User: The target is a DUF4298 domain-containing protein from Neobacillus.

Target sequence: MEQIIQFDNQLMEKILILEEECQKLSEQFKLQFQTEFQQGQSLSIDVVRLRKGKEASSDDLFEEDYESFIEIGLEHDGEYFPNGYIPLWKCKCEWLQKTGYLTCREIDDIKKTLTALLNEMVEDYGQETP

Starting minibinder: MKTNLEILLENLEPYLENRSKEEIEMLKDLAKEMADYMDKNGVNSLTFKEIKNIYEKKKKEYKGVLSLKQVFYILLPVLDAVKEQ

Predicted structure:
């Protein structure tokens, strides 16, 4: 994660584009991998936006304790099992100073990470007990 | 030097704003169980499966006050602070 202390409109647009691109990527990977799981298994891949652990919107991206990440999980037999998250952007406040943390990963690196996580999940849930 | 529980509770504090008494109690109980687990096993991190198992033991006491997703959204970043010690 790259540390950022200067918050401007260019940074805001960069984060918005990143989050949108990652949401599109998440939808593509969900469709691509959905058939690799058994009947009764529901794959979930989404960009999640939180502020202090509660749902937030991209309008809050410069607010204290905002974070966004890609969440990967699987629901099976009514039980949800989260398998990973890939952080995108985080805003913190320490000593009344805002500090941002932006992923250094490019889209291709995020794709490689998603592929690795999903292949591991398919291998684990292709067996009776993961 | 801070204990695992002290680290977890300090980092949990910002997540407690505007939450119900029951949610706060559940989160503090989960933090205690996670710290106890890490202390007993000599580890500084938990797997997603270990977090899920600890949550499942506590959810019956709290009758669905927090979902597993909500617990992960709050406690994963809090647990990361233990690794940084």
């Amino acid at each position: 994660m790259e540390q950022i202390i200067q918050f401007d409109n260019q940074l805001m647009e960069k984060i918005l584009i990143l989050e949108e691109e990652c949401q599109k990527l998440s939808e593509q990977f969900k469709l691509q991998f959905q058939t690799e799981f058994q009947q009764g298994q529901s794959l979930s891949i989404d960009v999640v936006r939180l502020r202090k652990g509660k749902e937030a919107s991209s309008d809050d991206l410069f607010e204290e304790d905002y974070e966004s990440f890609i969440e990967i999980g699987l629901e099976h037999d009514g039980e949800y099992f989260p398998n990973g998250y890939i952080p995108l952007w985080k805003c913190k406040c320490e000593w009344l100073q805002k500090t941002g943390y932006l992923t250094c990963r490019e889209i291709d690196d995020i794709k490689k990470t998603l592929t690795a996580l999903l292949n591991e999940m398919v291998e684990d849930y292709g067996q009776e007990t993961p | 030097m801070k204990t695992n529980l002290e680290i977890l509770l300090e980092n949990l504090e910002p997540y407690l704003e505007n939450r119900s008494k029951e949610e706060i109690e559940m989160l503090k109980d989960l933090a205690k169980e996670m710290a106890d687990y890490m202390d007993k096993n000599g580890v500084n991190s938990l797997t997603f499966k270990e977090i899920k198992n600890i949550y499942e033991k506590k959810k019956k006491e709290y009758k669905g006050v927090l979902s597993l997703k909500q617990v992960f959204y709050i406690l994963l970043p809090v647990l990361d602070a233990v690794k940084e010690q």

Model: All structures and binding outcomes here come from computation rather than experiment.

User: Is binding gained or reduced with Glu17 to Gln and Phe72 to Thr in the binder?

Model: Reduced, by prediction. In the starting design, loop residue Glu17 forms a salt bridge with target Lys52, and Phe72 in helix 4 rests on target Pro82. The variant has no reliable pose. Losing the charge or the aromatic surface could each matter, and the starting sequence remains the working design.

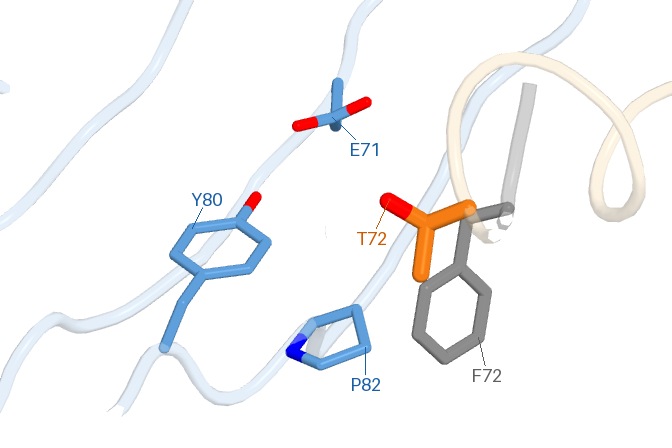
Phe72 to Thr near target Glu71, Tyr80 and Pro82, with the old side chain gray, the new one orange and target residues blue. Only one of the repeated predictions is pictured each time, with dashes for its possible hydrogen bonds; the discussion ignores those that don't recur across predictions.

User: Do Tyr15 to Thr and Arg19 to Lys sacrifice binding strength?

Model: Yes, predicted strength is sacrificed. Tyr15 in binder helix 1 lies against target Lys52 and Gly53, while loop residue Arg19 grazes target Lys52, Gly53 and Lys54. Threonine may be too short to replace the ring, but the variant's placement is too uncertain to tell.

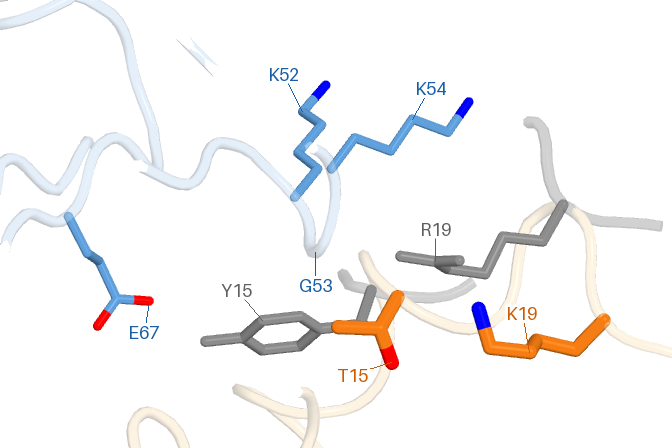
Tyr15 to Thr and Arg19 to Lys beside target Lys52, Gly53, Lys54 and Glu67.

User: With Tyr15 to Asn and Arg19 to Ser, is the variant a stronger or weaker binder than the working design?

Model: Weaker, in the prediction, and again without a dependable pose. Both new side chains are small and polar, so they plausibly cover less of the target's Lys52 loop. Neither can be blamed alone.

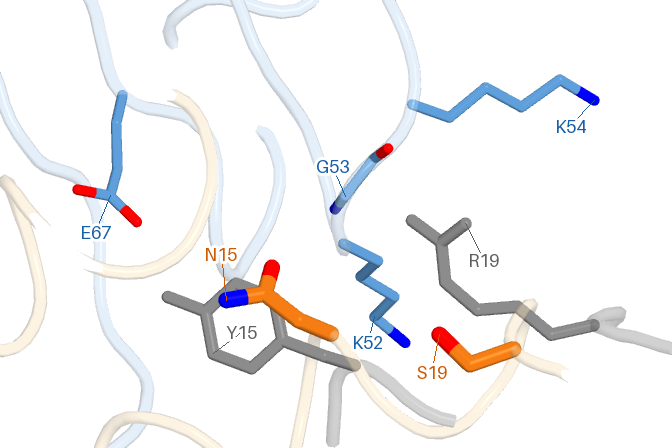
Tyr15 to Asn and Arg19 to Ser beside target Lys52, Gly53, Lys54 and Glu67.

User: So if I introduce Ile74 to Leu and Leu76 to Phe, does binding go down?

Model: Yes, it is predicted to drop. Both sit in binder helix 4, where Ile74 only brushes target Gly53 and Leu76 leans on target Tyr85. Phenylalanine might crowd that tyrosine, though no trustworthy complex emerges to show it.

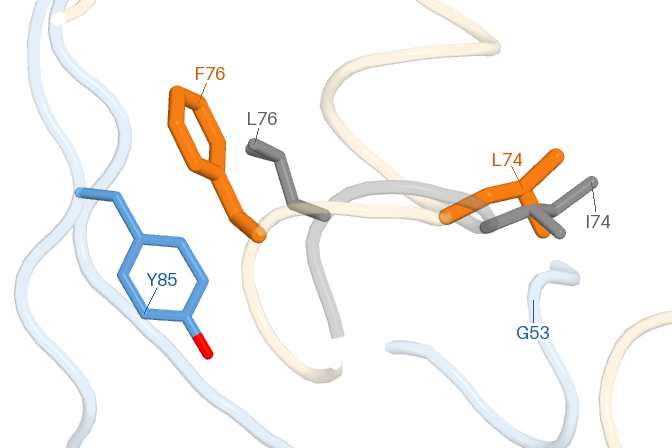
Leu76 to Phe and Ile74 to Leu with target Gly53 and Tyr85.

User: Should Tyr15 to Arg, Glu17 to Gln, Arg19 to Asn and Lys69 to Val go into the affinity-maturation round?

Model: No; together they seem to undermine predicted binding. The first three alter the binder residues facing target Lys52, removing an acid and adding an arginine near that positive charge. The fourth shortens helix 4's Lys69, which lies against target Tyr80. Without a credible pose, their effects cannot be separated.

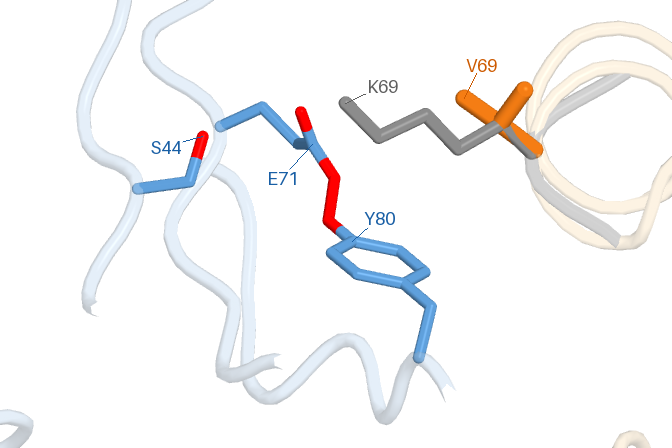
Lys69 to Val, laid onto the earlier design's pose, near target Ser44, Glu71 and Tyr80.

User: Is binding gained or reduced with Lys32 to Arg?

Model: Reduced, as modelled. Lys32 in binder helix 2 has no consistent contact with the target, and arginine keeps its charge, yet the variant cannot be placed reliably. The contacts don't explain this.

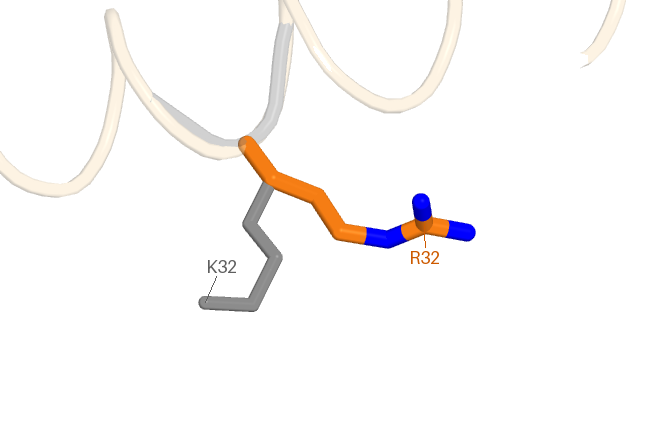
Lys32 to Arg, laid onto the earlier design's pose, with no target residue close enough to draw.

User: Do Leu68 to Ala and Tyr73 to Asn sacrifice binding strength?

Model: No, predicted strength improves greatly, and this becomes the working design. In binder helix 4, Leu68 skims target Tyr80 and Pro82, whereas alanine skims only Tyr80. Tyr73 covers target Val48, Leu50, Phe69 and Glu71, hydrogen bonding to the last; asparagine keeps just Leu50.

Elsewhere, binder Tyr15 gains packing and a hydrogen bond with target Glu67, and binder Glu17 settles against target Lys52. Less bulk on helix 4 may let the whole binder seat better, though neither substitution is tested alone.

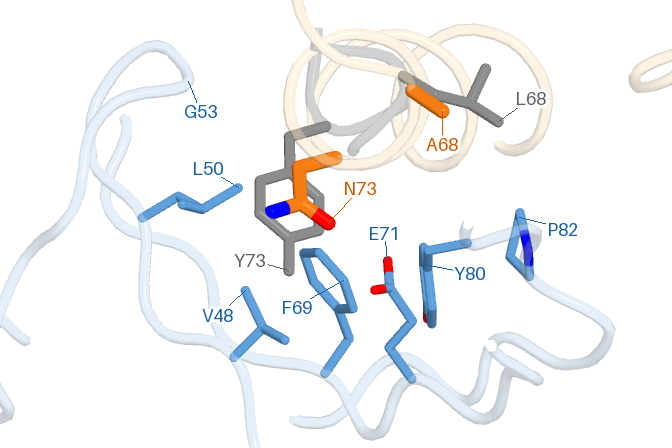
Tyr73 to Asn and Leu68 to Ala among target Val48, Leu50, Phe69, Glu71, Tyr80 and Pro82.

User: With Lys21 to Glu and Leu76 to Ala, is the variant stronger or weaker than the working design?

Model: Stronger, by prediction, so both carry forward. Position 21 in binder helix 2 stays off the interface. Leu76 touches target Pro82 and Tyr85 in the working design, while alanine touches only Tyr85. Binder Ala68 now meets target Phe81, and binder Tyr15 loses its packing against target Glu67. A smaller residue at 76 may ease the fit, but the charge reversal could also contribute.

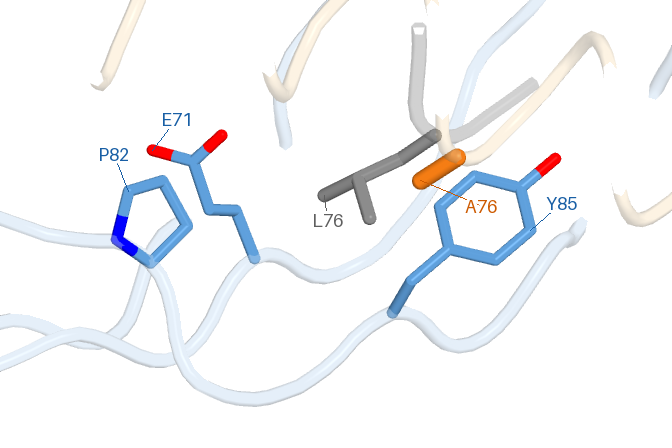
Leu76 to Ala near target Glu71, Pro82 and Tyr85.

User: If I introduce Tyr15 to Phe, Lys69 to Gln, Phe72 to Tyr and Pro77 to Arg, does binding go down?

Model: Yes, predicted binding drops sharply. Phe15 lacks the hydroxyl that bonds to target Glu67. Gln69 trades a salt bridge with target Glu71 for a hydrogen bond, and Tyr72 stays on target Pro82. Arg77 in helix 4 keeps proline's contacts with target Glu67 and Tyr85, adding target Phe69 and a salt bridge to Glu67.

Binder Asn73 also gains a hydrogen bond to target Glu71, but binder Glu17 loses its packing on target Lys52, and binder Asp80 loses target Tyr85 and Lys90. The new interactions apparently fail to repay the losses.

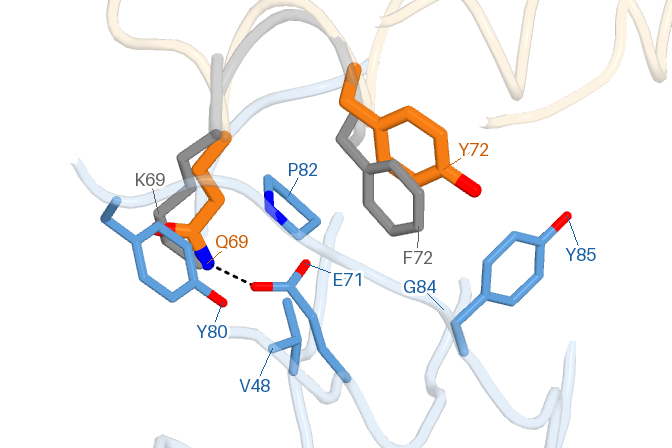
Lys69 to Gln and Phe72 to Tyr near target Glu71, Tyr80, Pro82 and Tyr85.

User: Should Phe72 to Val go into the affinity-maturation round?

Model: Yes; it seems to boost predicted binding, and it joins the working design. Phenylalanine contacts target Pro82, while valine reaches both Phe81 and Pro82. Binder Tyr15 regains its packing against target Glu67, and binder Asn73 picks up target Phe69.

This substitution comes alone, so it earns the credit: a compact hydrophobic side chain probably nestles better here. The similarly sized threonine tried earlier is polar, and comes with another substitution in a different background.

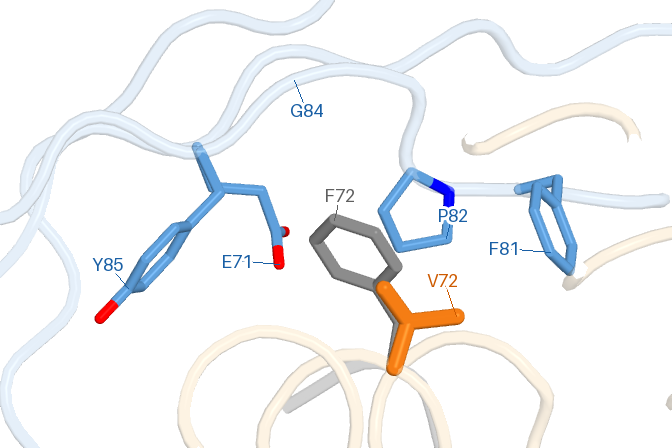
Phe72 to Val near target Glu71, Phe81, Pro82 and Tyr85.

User: Is binding gained or reduced with Met34 to Phe?

Model: Greatly reduced, in the model. Neither side chain at this helix 2 position holds a contact with the target. Still, binder Tyr15 loses its packing on target Glu67, and binder Asp80 loses target Tyr85 and its salt bridge to Lys90. The rigid ring may disturb how the binder's own helices fit together.

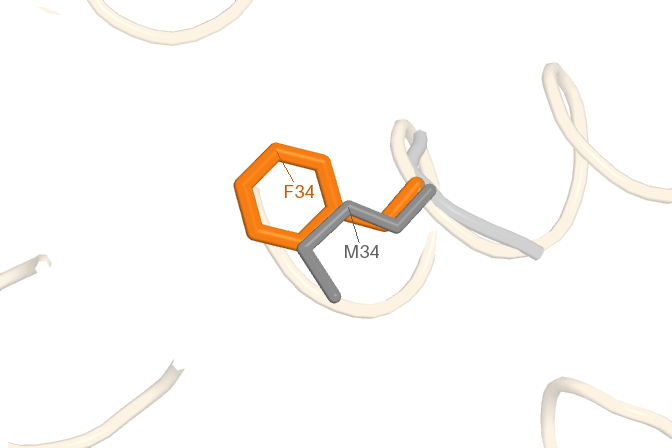
Met34 to Phe, with no target residue close enough to draw.

User: Do Asn18 to Ser and Arg19 to Lys sacrifice binding strength?

Model: Yes, a great deal of predicted strength is sacrificed. In the working design's loop, Asn18 makes a backbone hydrogen bond with target Lys54, while Arg19 lies along that lysine and hydrogen bonds to the backbone of target Gly53. Ser18 merely touches Lys54, and Lys19 hardly reaches target Lys52 and Gly53. Both bonds vanish, suggesting that positive charge alone cannot secure this loop.

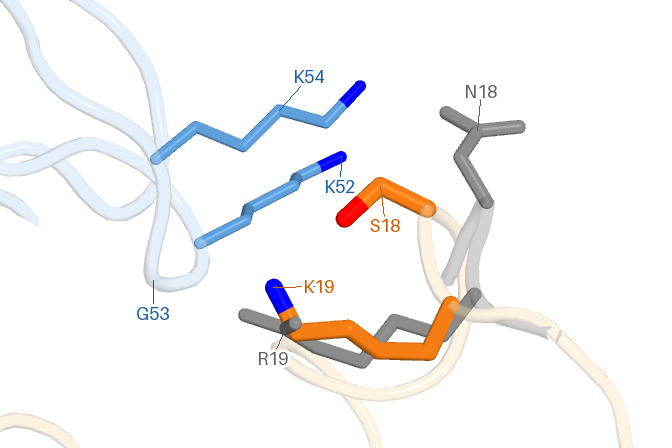
Arg19 to Lys and Asn18 to Ser beside target Lys52, Gly53 and Lys54.

User: With Arg19 to Asp and Ala76 to Ser, is the variant stronger or weaker than the working design?

Model: Much weaker, as computed, with no convincing pose. Aspartate might seem suited to the target's lysines, but it cannot donate arginine's hydrogen bond to the Gly53 backbone. Serine puts a polar group where binder Ala76 meets target Tyr85. Either could be responsible.

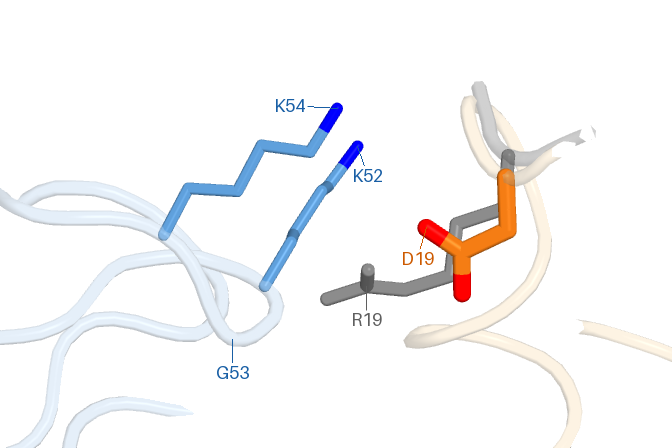
Arg19 to Asp beside target Lys52, Gly53 and Lys54.

User: If I introduce Glu33 to Asp, Asn41 to His, Ser67 to Thr and Asp80 to Tyr, does binding go down?

Model: No, it is predicted to go up, and all four enter the working design. Binder positions 33 and 41 in helix 2, and 67 in a loop, make no lasting target contact before or after. In helix 4, Asp80 touches target Tyr85 and forms a salt bridge with Lys90. Tyrosine gives up that bridge but spreads across target Met1, Tyr85 and Pro87. This broader nonpolar contact is the likeliest explanation, though it is not isolated.

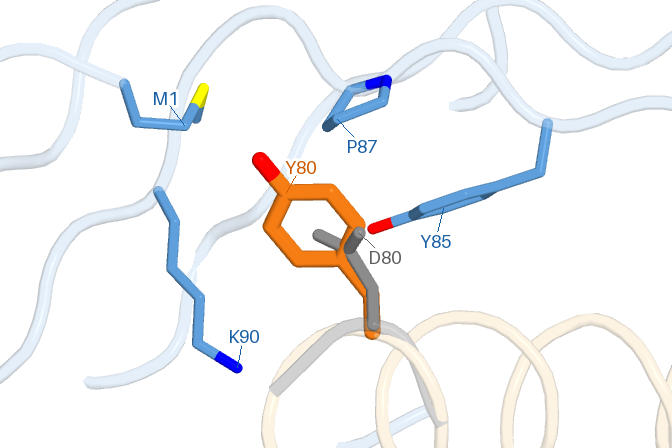
Asp80 to Tyr among target Met1, Tyr85, Pro87 and Lys90.

User: Should Arg19 to Tyr, Phe48 to Val, Lys52 to Thr and Ala68 to Tyr go into the affinity-maturation round?

Model: No; they seem to undermine predicted binding severely, leaving the pose unresolved. In binder helix 3, Phe48 spans target Pro82 through Tyr85, and Lys52 rests on target Phe81, as does helix 4's Ala68. Shrinking the first two may strip away packing, while Tyr68 could crowd Phe81. Arg19's hold on the target loop is replaced too, so no single cause stands out.

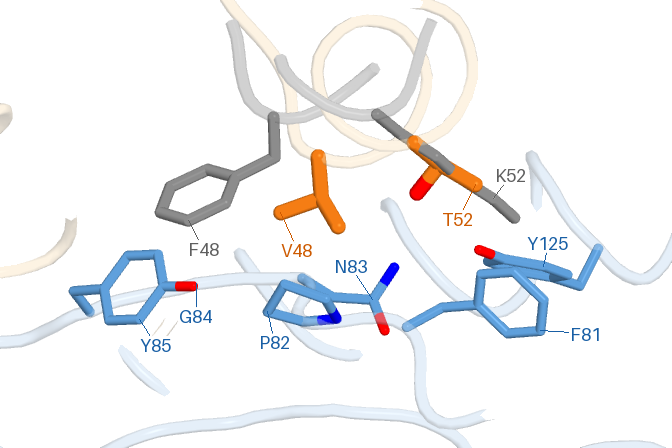
Phe48 to Val and Lys52 to Thr near target Phe81, Pro82, Asn83, Gly84 and Tyr85.

User: Is binding gained or reduced with Leu66 to Met and Lys83 to Ala?

Model: Neither; predicted binding is essentially unchanged. Binder position 66 in a loop and position 83 in helix 4 have no persistent target contacts with either side chain. The working design stays as it is.

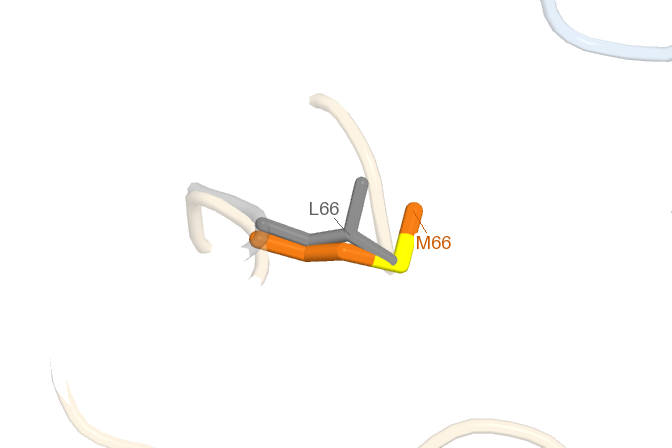
Leu66 to Met, with no target residue close enough to draw.

User: Which design comes out best overall?

Model: The variant that introduces Asp80 to Tyr, predicted to bind far better than the start, with a confidently modelled interface. It also carries Lys21 to Glu, Glu33 to Asp, Asn41 to His, Ser67 to Thr, Leu68 to Ala, Phe72 to Val, Tyr73 to Asn and Leu76 to Ala.

Its sequence: MKTNLEILLENLEPYLENRSEEEIEMLKDLAKDMADYMDKHGVNSLTFKEIKNIYEKKKKEYKGVLTAKQVVNILAPVLYAVKEQ

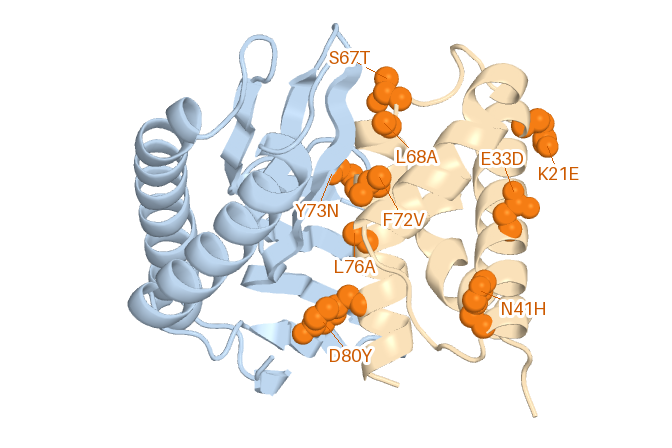
The final complex, with the target pale blue, the binder pale orange and side chains that differ from the start as orange spheres.

User: What does this target want from a binder?

Model: The predictions favor compact side chains where binder helix 4 meets the target's strands: Ala68 and Val72 against Phe81, Asn73 against Leu50 and Phe69, and Ala76 against Tyr85. They favor aromatics at binder position 48, over target Pro82 through Tyr85, and position 80, over target Met1, Tyr85 and Pro87.

Polar contacts complete the modelled interface. Binder Tyr15 hydrogen bonds to target Glu67 and Lys90, while binder Glu17, Asn18 and Arg19 hold the target's Lys52 to Lys54 loop. Binder Lys49, Lys59 and Lys69 pair with target Asp124, Glu79 and Glu71, respectively.

The predictions discourage replacing binder Tyr15 or Arg19 and restoring bulk at 68, 72, 73 or 76, although most of that evidence comes from combined substitutions. They also argue against Phe at binder position 34, which lowers computed binding without touching the target.